User: The target is the ribonuclease P protein component: MLATRNRLRTSTDFSTTVRSGVRNGRRNVVLYTVAIAADEPSRIGFIVSKSVGNAVVRNLVKRRLREAGALSLQQYGTGFAIVVRALPAAAAASWDQLLADYNAALETTMKRLGGRLPRAASVVSRETRQEGTPRA

The starting binder is a nanobody: QVQLQESGGGLVQPGGSLRLSCAASGSDLSIASNGWYRQVPGKERELVATIHRNGFTLFADSARGRFTISRGNAKNTVYLQMNNLKPEDTAVYYCWSRDVRRDSPPTWGQGTQVTVSS

Where do they meet?

Advisor: The nanobody's CDR2 covers the target's Gln75, Tyr76, Phe80 and Met110, while CDR1 touches target Thr78. CDR3 and the framework meet the target's Ala38–Pro41 loop, and CDR3 also reaches its Arg5. Numbering runs sequentially along each chain, without an antibody scheme. All structures and effects here come from prediction, with no binding measurements behind them.

User: With that nanobody as the template, what do S33T, N54H and D103M do?

Advisor: Predicted affinity is far lower. In the template, Ser33 hydrogen-bonds to target Thr78, Asn54 to target Tyr76, and Asp103 lies against target Arg5. The mutant has no reliable placement, so its new contacts are unknown and it is not kept.

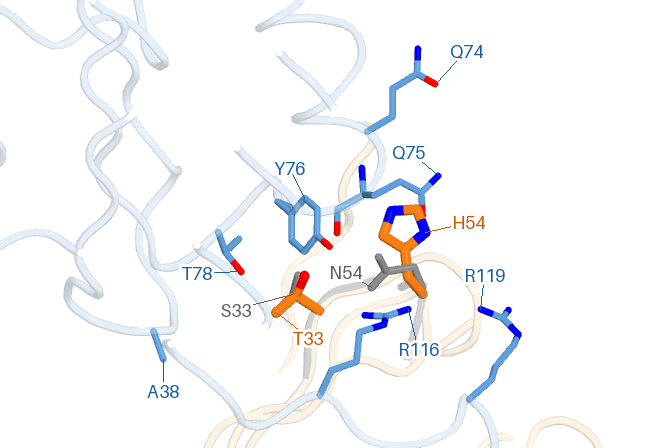
N54H and S33T overlaid on the template pose near target Gln75, Tyr76 and Thr78, with old side chains gray, new ones orange and target residues blue. Each close-up shows one of several predicted models, with close polar atoms joined by dashes; the discussion ignores those that don't recur across predictions.

User: And S33L, N54D and R98S?

Advisor: This set is computed to be strongly unfavorable, with no dependable pose. The binder's Arg98 hydrogen-bonds to the backbone of target Asp39 and rests on target Pro41 and Thr78. Serine is probably too short for that, though the other substitutions may matter too.

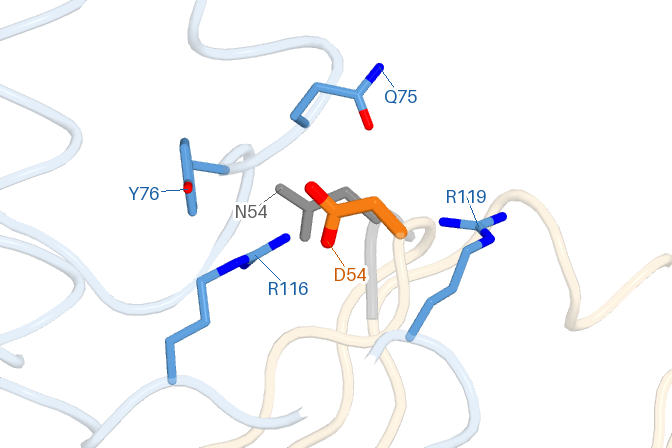
N54D overlaid near target Gln75 and Tyr76.

User: How about S33N, H52T, W96N and R102W?

Advisor: Predicted affinity is much lower, and the placement is uncertain. The binder loses two rings: His52, against target Phe80, and Trp96, against target Ala38 and Asp39. Smaller side chains may leave those surfaces uncovered.

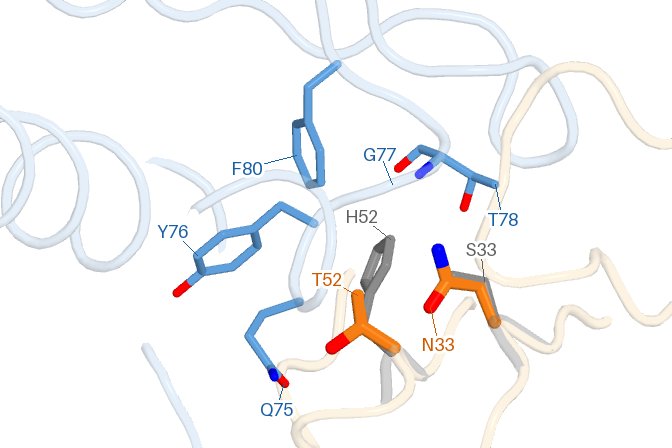
S33N and H52T overlaid near target Thr78 and Phe80.

User: What about F59Q, R98Y, R102D and P106R?

Advisor: They are computed to be highly unfavorable, and no clear complex emerges. Binder Phe59 and Arg102 only graze the target, so losing Arg98 or Pro106, both against target Asp39, is the likelier cause.

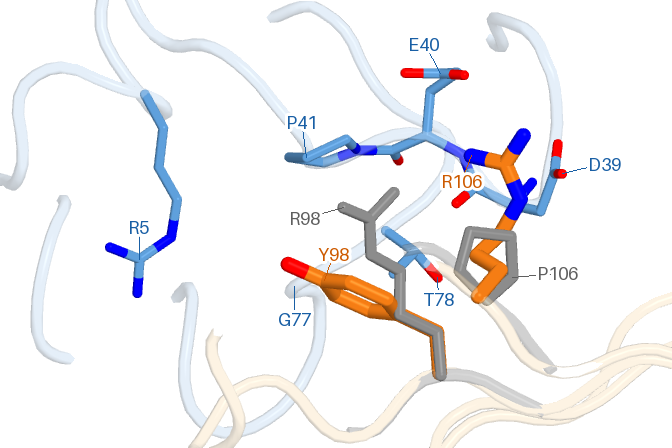
R98Y and P106R overlaid near target Asp39, Pro41 and Thr78.

User: And I51V, F59Q and R98W?

Advisor: Predicted affinity is far lower, without a settled pose. Binder Ile51 has no steady contact and Phe59 merely brushes target Leu117, which casts suspicion on position 98. Tryptophan offers bulk but lacks arginine's flexible, charged tip.

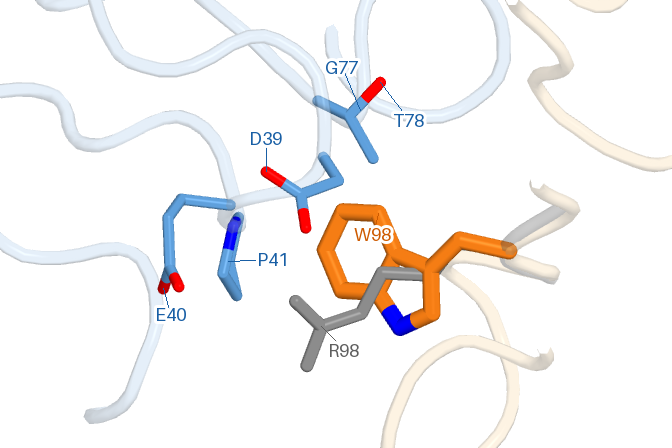
R98W overlaid near target Asp39, Pro41 and Thr78.

User: What happens with S33T, L58N, R98T and R101G?

Advisor: The mutant is computed to be very unfavorable and cannot be placed reliably. Binder Ser33 and Arg98 both lose side chains that contact target Thr78. Binder Arg101 bonds to target Arg5 through its backbone, which glycine retains but makes more flexible.

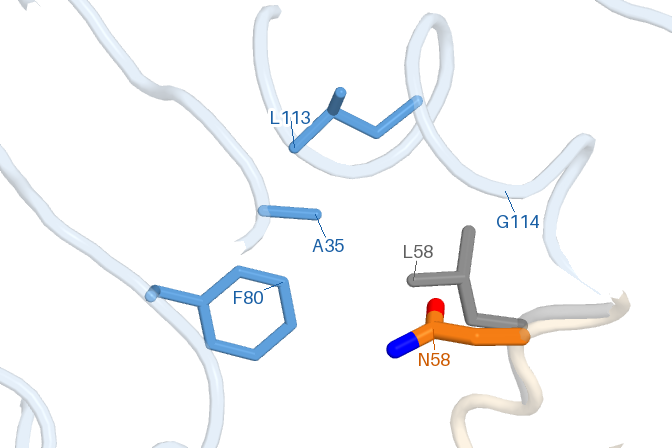
L58N overlaid near target Phe80, Leu113 and Gly114.

User: N54D, T57S and W96H?

Advisor: Predicted affinity is much lower, with the pose unresolved. Aspartate lacks the amide donor of binder Asn54, which bonds to target Tyr76, and histidine offers target Ala38 less surface than binder Trp96. Either could contribute.

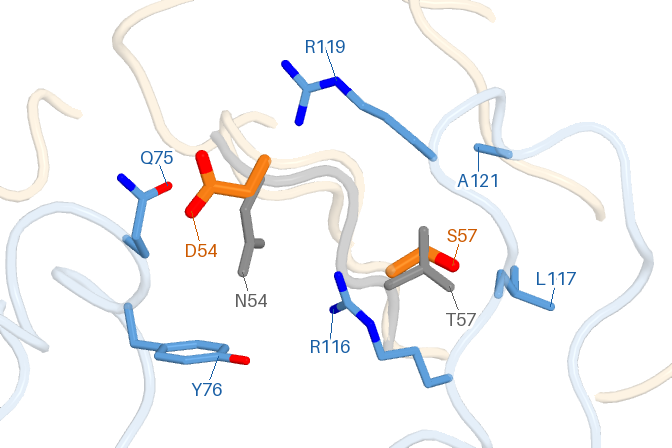
N54D and T57S overlaid near target Tyr76, Arg116 and Ala121.

User: How do S33L, H52W, F56I and R102D fare?

Advisor: They are computed to be strongly unfavorable, leaving no trustworthy pose. Binder Phe56 sits against target Tyr76, Phe80, Met110 and Gly114, a largely nonpolar patch. Branched isoleucine may fit it less well than a flat ring, and tryptophan may crowd binder position 52.

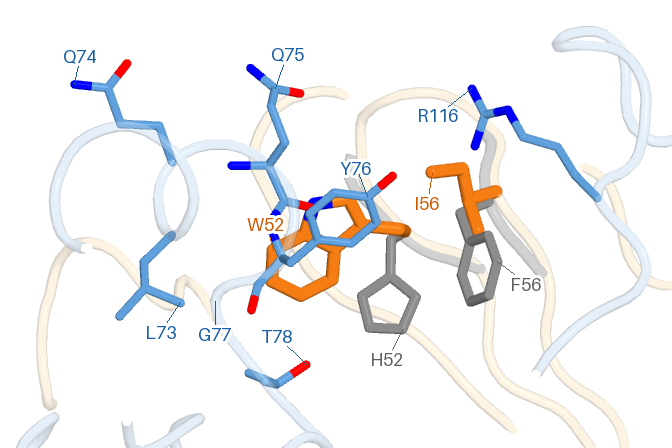
H52W and F56I overlaid near target Gln75, Tyr76 and Thr78.

User: What of I51T, R53L, L58S and D103R?

Advisor: Predicted affinity is far lower, and the binder finds no definite position. The first three residues touch the target lightly or not steadily. D103R would put a positive charge beside target Arg5, so repulsion is plausible.

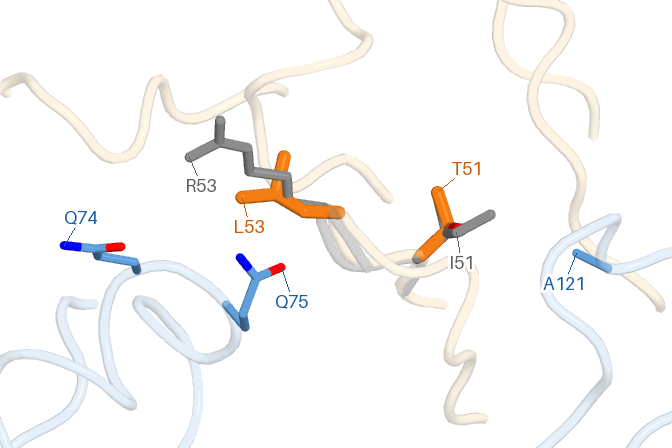
R53L and I51T overlaid near target Gln74, Gln75 and Ala121.

User: And I51Y, F56V and D103S?

Advisor: This combination is computed to be highly unfavorable, with no credible pose. It removes the binder's ring from target Tyr76 and Phe80, and its acid from beside target Arg5. The effects cannot be separated.

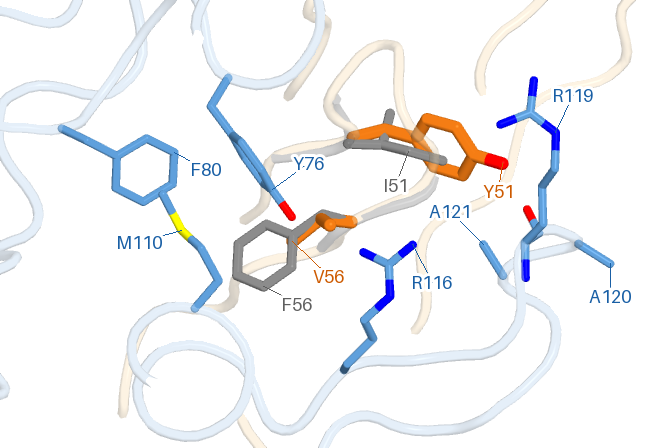
F56V and I51Y overlaid near target Tyr76, Phe80 and Met110.

User: What do F56Q, F59M and R102N give?

Advisor: Much lower predicted affinity, and an uncertain placement. Of these binder residues, only Phe56 makes substantial contact. Polar glutamine probably suits the patch around target Phe80 and Met110 poorly.

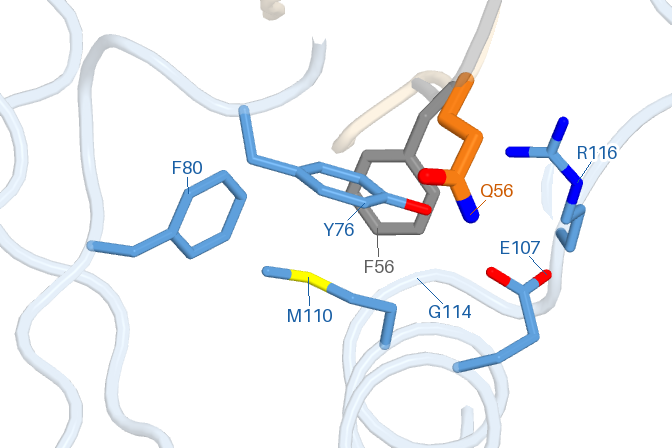
F56Q overlaid near target Tyr76, Phe80 and Met110.

User: How about I31L, H52Q and N54Y?

Advisor: Predicted affinity is higher, and this mutant becomes the template. The pose shifts. Binder Gln52 keeps histidine's contact with target Phe80, adds Tyr76, and hydrogen-bonds to the backbone of Gly77 and Thr78. A flexible amide seems well suited to that loop.

Binder Tyr54 gives up asparagine's bond to target Tyr76 but lies across Gln74 and Gln75. Binder position 31 makes no steady contact before or after. No substitution can claim the gain alone.

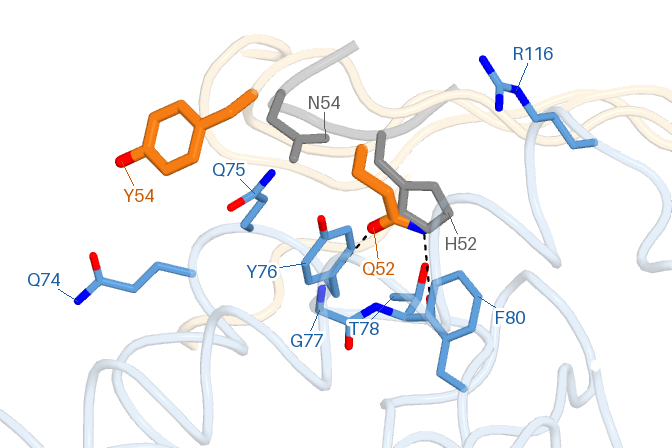
H52Q and N54Y with target Gln74 through Thr78 and Phe80.

User: On that template, what do S33P, Y54G, F56W and L58I do?

Advisor: They are computed to be unfavorable, so the template stays. In a shifted pose, binder Pro33 touches target Gly77 and Thr78 but lacks serine's hydrogen bond. Binder Gly54 loses target Gln74 and only skims Gln75, while Trp56 keeps target Tyr76, Phe80 and Met110 but loses Gly114. Binder Ile58 gains target Phe80, and Gln52 adds a bond to target Thr78, apparently too little to compensate.

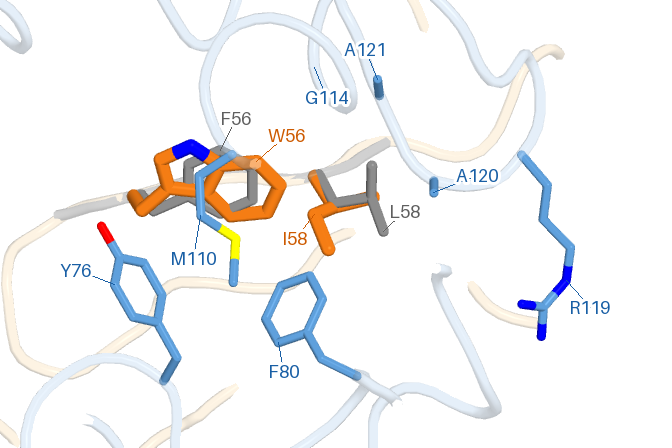
F56W and L58I near target Tyr76, Phe80 and Met110, with the template overlaid on the mutant's pose.

User: And S33Y, Y54R, F56S and L58V?

Advisor: Predicted affinity is far lower, with no reliable pose. The binder's rings at 54 and 56 both disappear, probably costing contact with target Gln74–Tyr76 and Phe80. Tyrosine at 33 may also be too bulky beside target Thr78.

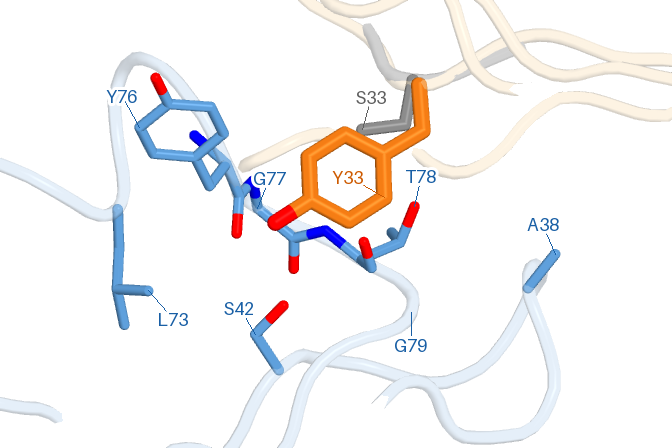
S33Y overlaid near target Tyr76, Gly77 and Thr78.

User: What about Y54R, R98P and R101K?

Advisor: This mutant is computed to be very unfavorable, and its placement is unclear. The binder's ring on target Gln74 and Gln75 is gone. Proline cannot supply Arg98's hydrogen bond to target Asp39 and may distort CDR3.

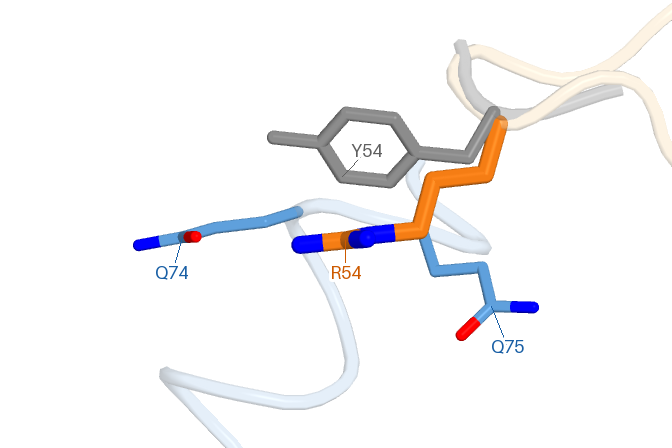
Y54R overlaid near target Gln74 and Gln75.

User: And A32S, Y54F, S104G and P106A?

Advisor: Predicted affinity is far higher, making this the template. The pose shifts. Binder Phe54 keeps tyrosine's contacts with target Gln74 and Gln75, adds Val123, and bonds through its backbone to Gln75. Dropping the hydroxyl may suit the nonpolar valine. Binder Gln52 and Phe56 also gain target Gln75, and Phe56 reaches Gly115.

There are losses: binder Ala106 only grazes target Asp39, where proline sat snugly, Tyr37 loses its bond to that aspartate, and Asp103 no longer packs against target Arg5. Binder positions 32 and 104 have no steady contacts before or after, so contacts cannot explain any part they play.

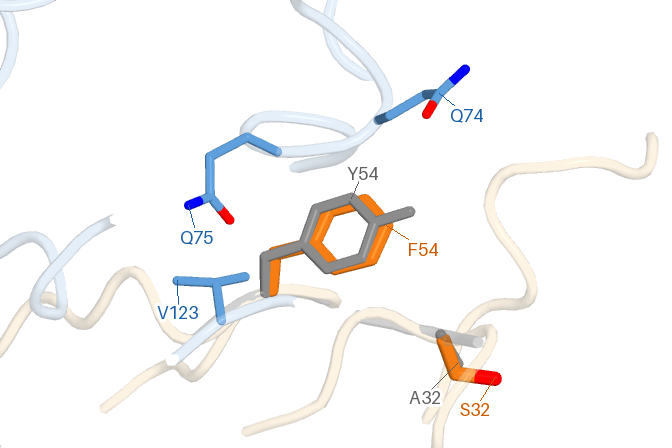
Y54F and A32S with target Gln74, Gln75 and Val123, the earlier binder overlaid on the mutant's pose.

User: Which design is best overall?

Advisor: That one, carrying I31L, A32S, H52Q, N54F, S104G and P106A. Its predicted affinity is far higher than the starting nanobody's, and its interface is modelled confidently: QVQLQESGGGLVQPGGSLRLSCAASGSDLSLSSNGWYRQVPGKERELVATIQRFGFTLFADSARGRFTISRGNAKNTVYLQMNNLKPEDTAVYYCWSRDVRRDGPATWGQGTQVTVSS

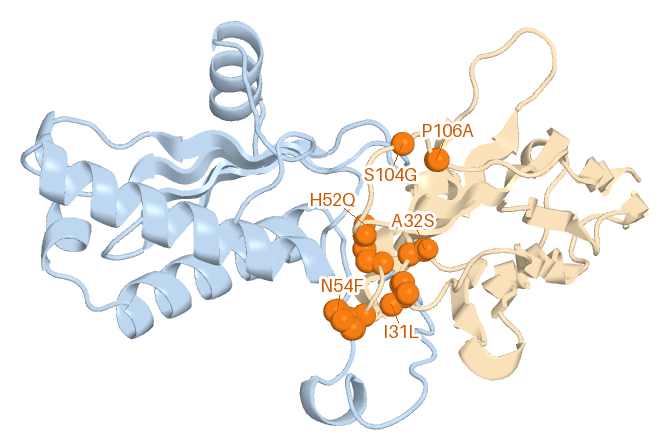
The final complex, with the target pale blue, the binder pale orange and side chains that differ from the start as orange spheres.

User: What does this target want from a binder?

Advisor: The predictions favor a CDR2 with glutamine at 52 to hydrogen-bond to the target's Gly77–Thr78 loop, phenylalanine at 54 against target Gln74, Gln75 and Val123, and phenylalanine at 56 on the patch around target Tyr76, Phe80 and Met110.

They also favor keeping the binder's small Ser33 beside target Thr78, Tyr37 and Trp96 over target Ala38, and the long Arg98 reaching target Asp39's backbone. Binder Asp103 supplies the negative charge for a salt bridge with target Arg5 in the final model.

They argue against replacing binder Ser33, Trp96, Arg98 or Asp103, against small or polar side chains at 56, and against glycine or charged residues at 54. Every mutant combines several substitutions, so these preferences remain inferences.